A tryptophan on one of the target's helices is the landmark of this binding site, with small hydrophobic residues beside it and several charged side chains farther out. The target is a HEAT repeat-containing protein from Lentzea, possibly a single domain of it, and the binder is a nanobody. All structures and outcomes here come from prediction, not from measured binding.

Target sequence: MHRTEDRIALLRQALRSPDVWQVSAALAYVAEKLEPEHRAALVPDLVELCASPLWASDAREVLERI

Starting nanobody: QVQLVESGGGMVQPGGSLRLSCAASGFTFGIYPMSWVRRAPGKGPEWVSDIVGSLGITWYADSVKGRFTISRDNAKNTLYLQMNSLKPEDTALYYCARILDFLNDKSEHWGQGTQVTVSS

Predicted structure:
């Protein structure tokens, strides 16, 4: 069982991963599994991801759901 | 509730083509990784292809590379598998899948499959 702060740290790490499966899984988790009241903690990480040519569109979609 | 419904299977001669569709509902389709998996008679499941990200990063099993193309249309919540140069070995029940095992949240969702039969 993960505490909320542990889950946020693991999500932050996954969003920075060179493994595209990790980034994609983390984005989906933030959008639909993480409790809405905790999603704001990932906003800086998602904003940084918006600079990625690969992930910009995905990151913006997740941000719009926050 | 997550639902995945495959269609587009059928009977085709060797060398022929089919396009499979998977209609998705109950989740934010475009942000999830999606897969095609097939099960041939008497065999276990065999991974076919993945698609990741809105720009479409794709991977293929060696057995289908160059012949099959995975794609998706996020506006229609639909995953596709274009299958060309079909061989008898491609005969199988084809499933689309949303499979995540992340942060101890194990989430597997499968359709009922669509049958592809490649026969003379």
């Amino acid at each position: 069982m993960h505490r909320t702060e542990d889950r946020i740290a693991l999500l932050r790490q996954a969003l920075r991963s060179p493994d595209v499966w990790q980034v994609s899984a983390a984005l989906a988790y933030v959008a639909e599994k993480l409790e809405p009241e905790h999603r704001a903690a990932l906003v800086p990480d998602l904003v940084e991801l918006c600079a990625s040519p690969l992930w910009a569109s995905d990151a913006r979609e997740v941000l719009e759901r926050i | 509730q997550v639902q995945l419904v495959e269609s587009g299977g059928g009977m085709v001669q060797p060398g022929g083509s089919l396009r499979l569709s998977c209609a998705a509902s109950g989740f934010t389709f475009g942000i999830y990784p999606m897969s095609w998996v097939r099960r041939a008679p008497g065999k276990g499941p065999e991974w076919v292809s993945d698609i990741v990200g809105s720009l479409g990063i794709t991977w293929y099993a060696d057995s289908v590379k160059g012949r099959f193309t995975i794609s998706r249309d996020n506006a229609k919540n639909t995953l596709y598998l274009q299958m060309n140069s079909l061989k008898p070995e491609d005969t199988a029940l084809y499933y689309c899948a949303r499979i995540l095992d992340f942060l101890n949240d194990k989430s597997e969702h499968w359709g009922q499959g669509t049958q592809v039969t490649v026969s003379s």

Residues are numbered sequentially along each chain, not by an antibody scheme. Every substitution is made in the best nanobody so far, called the incumbent.

## Mutant 1

Q: What does Pro33 to Gln do in CDR1?

A: Predicted affinity is higher, and Gln33 is kept. Proline lies against the target's Trp21 and Ser24, whereas glutamine retains only Trp21, so the contacts do not explain the gain.

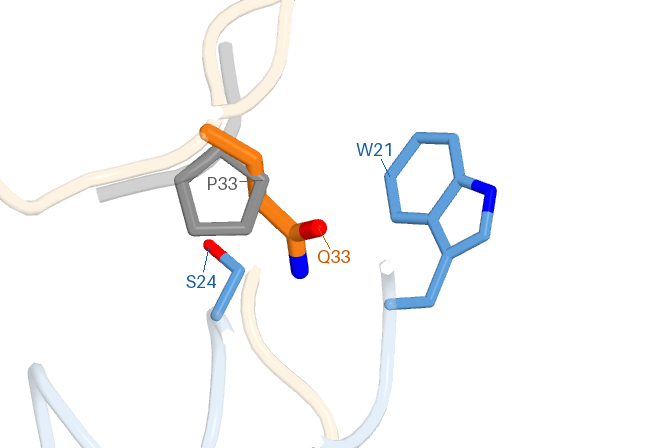
Pro33 to Gln beside target Trp21 and Ser24, with the old side chain gray, the new one orange and target residues blue. Here and below, any dashes link polar atoms that lie close in one sampled model; the discussion ignores those that don't recur across predictions.

## Mutant 2

Q: How does Asp50 to Asn fare in CDR2?

A: The modelled interaction gets weaker, so Asp50 stays. Both side chains touch target Trp21, but the binder's Val52 loses target Val20, despite added contacts in CDR3. Since the shape hardly changes, the missing charge may be responsible.

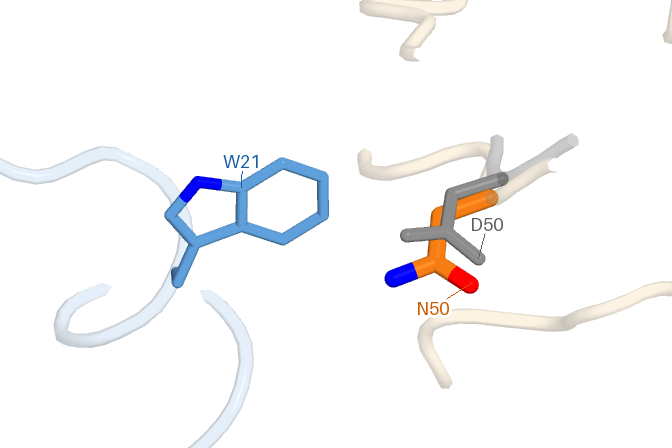
Asp50 to Asn beside target Trp21.

## Mutant 3

Q: What follows from Ile31 to His in CDR1?

A: It is predicted to be strongly deleterious and is dropped. Isoleucine rests against target Ala28 and Glu61, while the mutant cannot be placed reliably on the target. A polar ring may fit poorly where a branched hydrocarbon sits.

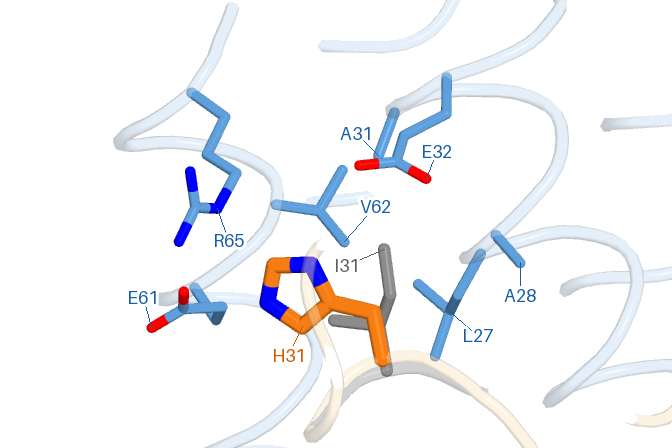
Ile31 to His, overlaid on the incumbent's pose, near target Ala28, Glu61 and Val62.

## Mutant 4

Q: What happens when Gln33 to Arg in CDR1 accompanies Phe102 to Ser in CDR3?

A: Predicted affinity is far lower, and neither is kept. In the incumbent, Gln33 touches target Trp21, and Phe102 nestles among target Leu11, Ala14, Ala25, Ala26 and Tyr29. The mutant yields no trustworthy complex. Vacating that hydrophobic pocket is a plausible cause, but the arginine could also contribute.

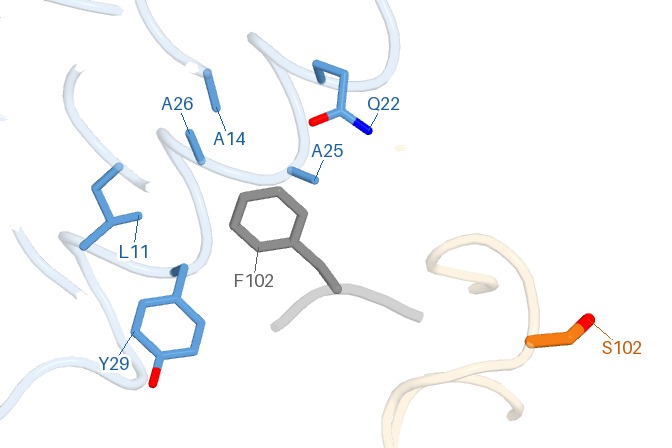
Phe102 to Ser, overlaid on the incumbent's pose, among target Leu11, Ala14, Ala25, Ala26 and Tyr29.

## Mutant 5

Q: What is the effect of Tyr32 to Phe in CDR1?

A: The modelled interaction gets much stronger, making this the incumbent. The ring stays against target Ala28 and Glu32, but the hydroxyl's hydrogen bond to Glu32 disappears, as do those from binder Thr28. Binder Arg98 now forms a salt bridge with Glu32, and binder Ile31 trades target Ala28 for Asp58 and Val62. Removing the hydroxyl may free the glutamate for a charged partner.

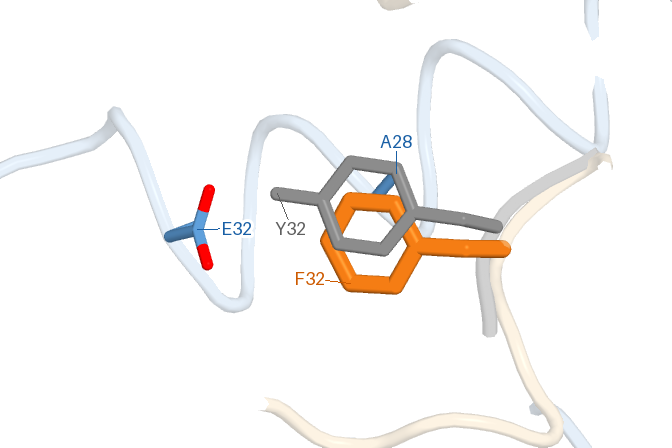
Tyr32 to Phe beside target Ala28 and Glu32.

## Mutant 6

Q: How does Phe32 to Ile compare?

A: It is computed to be highly unfavorable, and Phe32 remains. Isoleucine meets target Ser24, Leu27 and Asp58 instead of Ala28 and Glu32, while binder Thr28 and Leu100 lose contacts. This suggests that the flat ring helps keep the loops aligned on the helices.

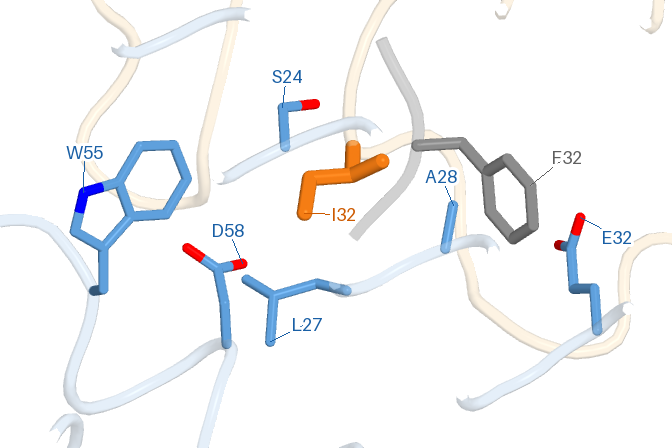
Phe32 to Ile with target Ser24, Leu27, Ala28, Glu32 and Asp58.

## Mutant 7

Q: What does Leu103 to Trp do in CDR3?

A: Predicted affinity is much lower, so leucine stays. It reaches target Arg7, Leu10, Leu11 and Tyr29, whereas tryptophan reaches only Leu10. The rigid indole is probably too bulky to settle into this patch.

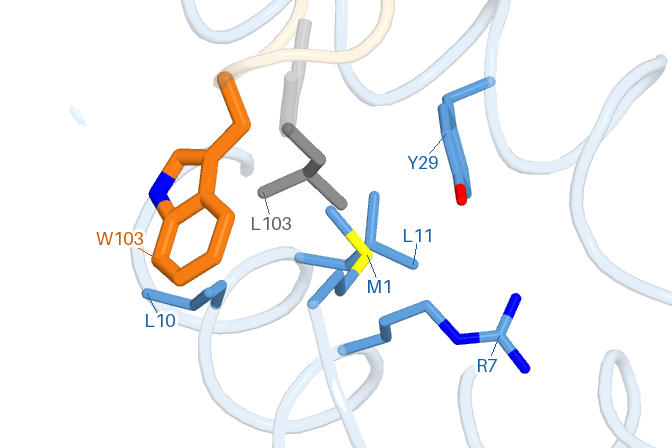
Leu103 to Trp with target Arg7, Leu10, Leu11 and Tyr29.

## Mutant 8

Q: What comes of Asp50 to Met in CDR2?

A: This substitution is predicted to be deleterious and is set aside. Methionine still touches target Trp21, and binder Val52 gains target Ser24, so the contacts offer no clear cause. Taken with the asparagine result, it hints that the carboxylate itself is useful.

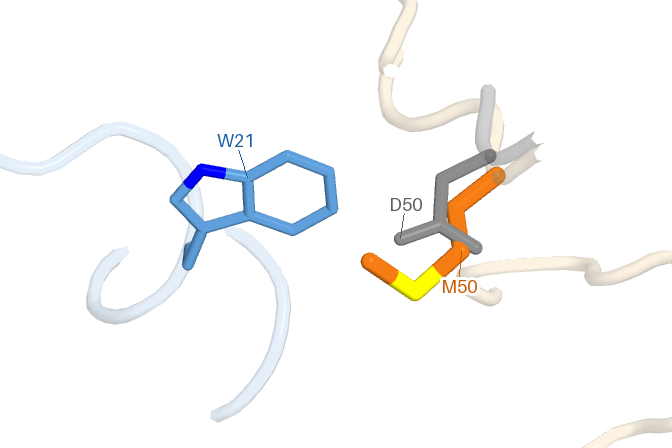
Asp50 to Met beside target Trp21.

## Mutant 9

Q: How does Asp105 to Gly fare in CDR3?

A: The modelled interaction gets far weaker, and the incumbent stands. Aspartate lies against target Tyr29 and forms a salt bridge with target Lys33; with glycine, the binding arrangement is uncertain. Both the lost charge pair and a floppier loop could contribute.

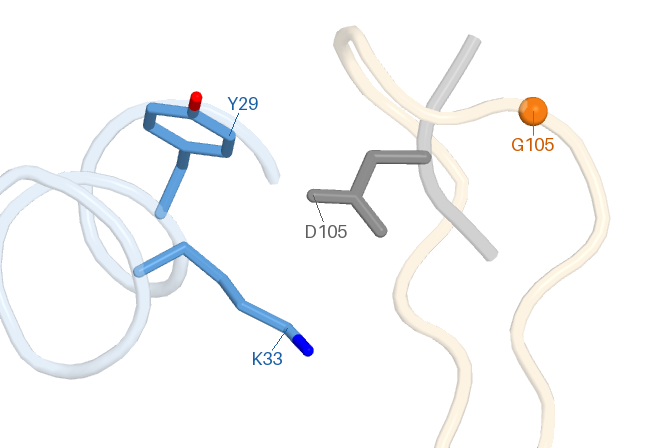
Asp105 to Gly beside target Tyr29 and Lys33.

## Mutant 10

Q: What results from Gly30 to Ser in CDR1 together with Lys106 to Arg in CDR3?

A: The pair is predicted to be beneficial, and both are carried forward. Glycine grazes target Asp58, and serine lightly brushes Glu61 as well. Neither residue at position 106 holds a lasting contact. Such marginal contacts do not explain the gain, and neither substitution can be credited alone.

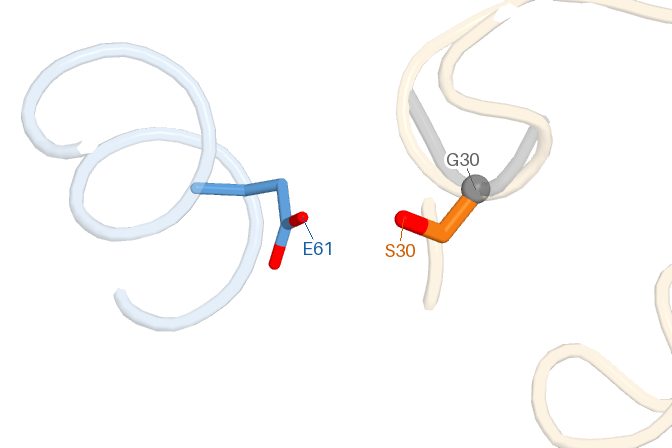
Gly30 to Ser near target Glu61.

## Mutant 11

Q: What do Leu100 to Met and Leu103 to Asp do together in CDR3?

A: Predicted affinity is lower, so both leucines remain. Methionine keeps target Ala28 and Lys33 but loses Ala25. Aspartate forms a salt bridge with target Arg7 while giving up Leu10, Leu11 and Tyr29. The new charge pair apparently fails to repay the lost hydrophobic packing, though the two effects cannot be separated.

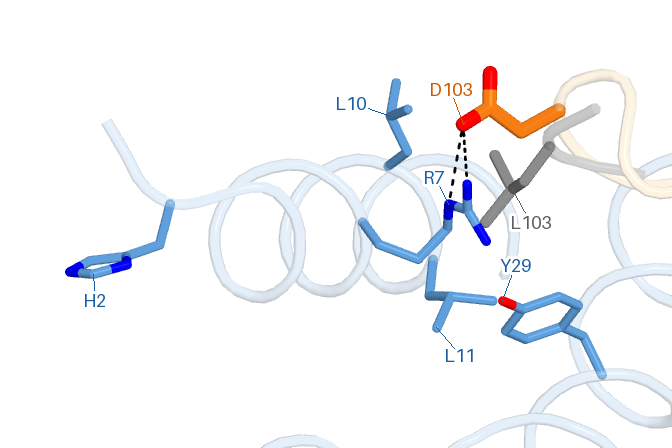
Leu103 to Asp with target Arg7, Leu10, Leu11 and Tyr29.

## Mutant 12

Q: What is the effect of Asn104 to Val in CDR3?

A: It is computed to be very unfavorable and is discarded. Asparagine only skims target Met1 and His2. Valine settles against His2, but binder Leu103 loses target Leu11, and binder Asp105 leaves its salt bridge with target Lys33 for a hydrogen bond to Tyr29. The branched side chain may reshape the loop at its neighbors' expense.

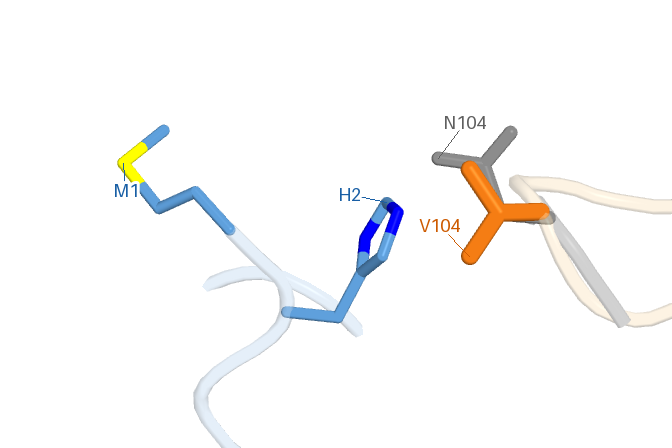
Asn104 to Val beside target Met1 and His2.

## Mutant 13

Q: How does Phe32 to Trp in CDR1 fare alongside Arg98 to Gln in CDR3?

A: The modelled interaction gets weaker, and neither is adopted. Tryptophan keeps the ring's contacts with target Ala28 and Glu32, and both it and binder Thr28 gain hydrogen bonds to Glu32. Glutamine, however, loses arginine's salt bridge to that residue, and binder Asp105 loses its bridge to target Lys33. Neutral hydrogen bonds may be poor replacements for these charge pairs, but neither substitution is tested alone.

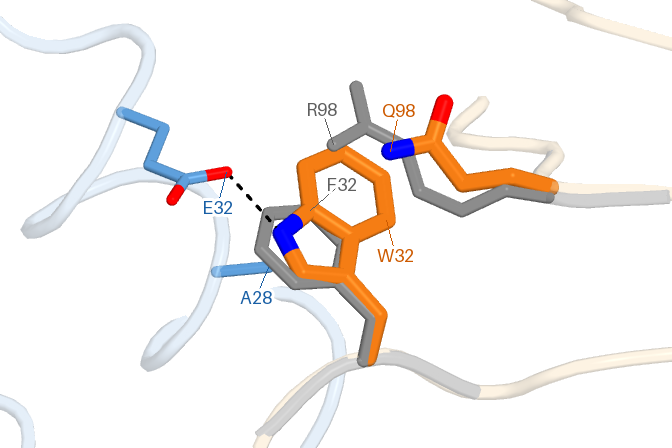
Phe32 to Trp and Arg98 to Gln beside target Ala28 and Glu32.

## Mutant 14

Q: What follows from Ser54 to Arg in CDR2?

A: Predicted affinity is far lower, and Ser54 is retained. Serine hydrogen-bonds to target Asp58 through both backbone and side chain. Arginine loses these bonds and leans on target Ser57, while binder Val52 loses target Trp21. A short polar residue seems to suit Asp58 better than a long one of opposite charge.

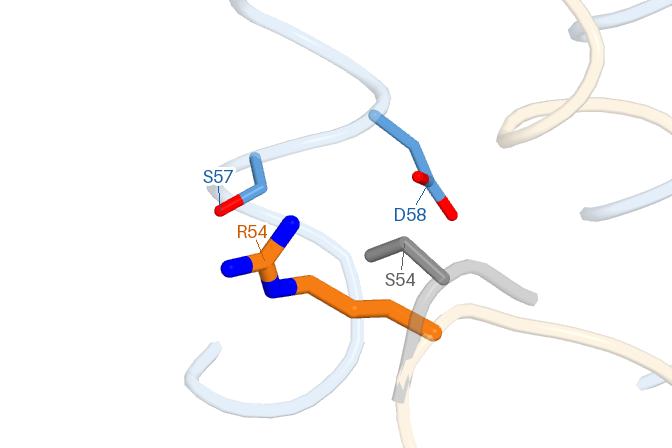
Ser54 to Arg beside target Ser57 and Asp58.

## Mutant 15

Q: What happens with Ser54 to Leu in CDR2 plus Asn104 to Arg in CDR3?

A: The combination is predicted to be severely deleterious and is dropped. No dependable complex emerges, so the new contacts are unknown. Leucine lacks the hydroxyl that bonds to target Asp58, and arginine adds bulk and charge near target Met1 and His2. Either change could be responsible.

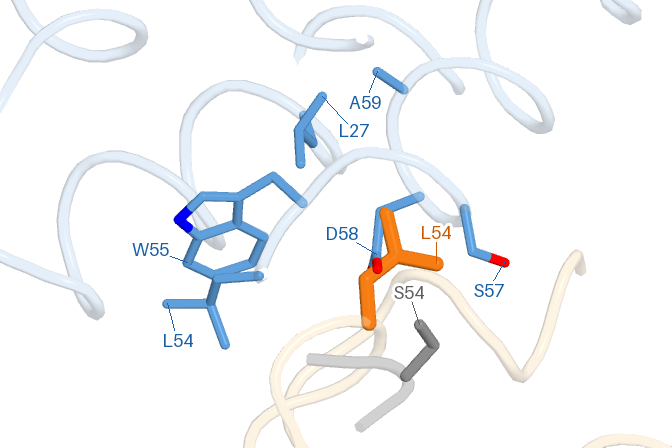
Ser54 to Leu, overlaid on the incumbent's pose, near target Leu54, Trp55, Ser57 and Asp58.

## Mutant 16

Q: What does Val52 to Leu do in CDR2?

A: The substitution is computed to be unfavorable, leaving valine in place. Valine touches target Val20 and Trp21, and leucine keeps only Val20. Although binder Leu55 gains contacts, binder Asp50 and Ile57 lose some, and Ser54 loses its backbone hydrogen bond to target Asp58. The extra length probably nudges CDR2 out of position.

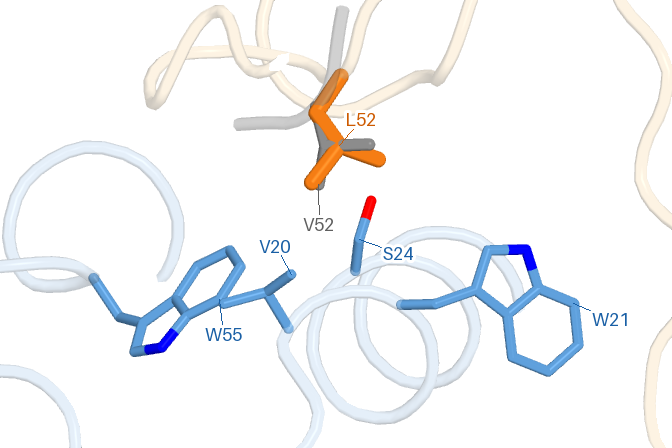
Val52 to Leu with target Val20, Trp21, Ser24 and Trp55.

## The best design

Mutant 10 is the overall best, with much higher predicted affinity than the start. It carries Gly30 to Ser, Tyr32 to Phe, Pro33 to Gln and Lys106 to Arg.

Final nanobody: QVQLVESGGGMVQPGGSLRLSCAASGFTFSIFQMSWVRRAPGKGPEWVSDIVGSLGITWYADSVKGRFTISRDNAKNTLYLQMNSLKPEDTALYYCARILDFLNDRSEHWGQGTQVTVSS

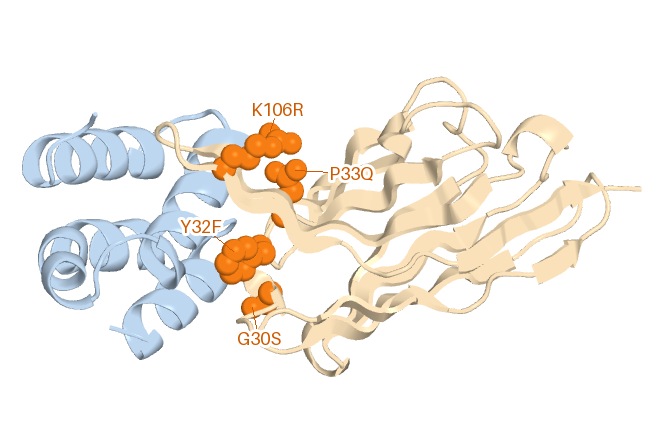
The whole final complex, with the target pale blue, the binder pale orange and side chains that differ from the start as orange spheres.

## What this target wants

In CDR1, the predictions favor isoleucine over histidine at 31, glutamine over proline at 33, and phenylalanine at 32 against target Ala28 and Glu32, with Arg98 from CDR3 pairing with that glutamate.

In CDR2, they favor a close fit: Asp50 beside target Trp21, compact Val52 against target Val20 and Trp21, and Ser54 hydrogen-bonded to target Asp58.

In CDR3, the preferred design covers the hydrophobic surface around target Leu11, Ala25 and Tyr29 with Leu100, Phe102 and Leu103, although only Leu103 is varied alone. It also keeps Asn104, and pairs Asp105 with target Lys33.

The predictions argue against extra bulk at binder positions 52, 54 and 103, removing the acids at 50 and 105, and gaining a local contact at the cost of a neighbor's packing or salt bridge.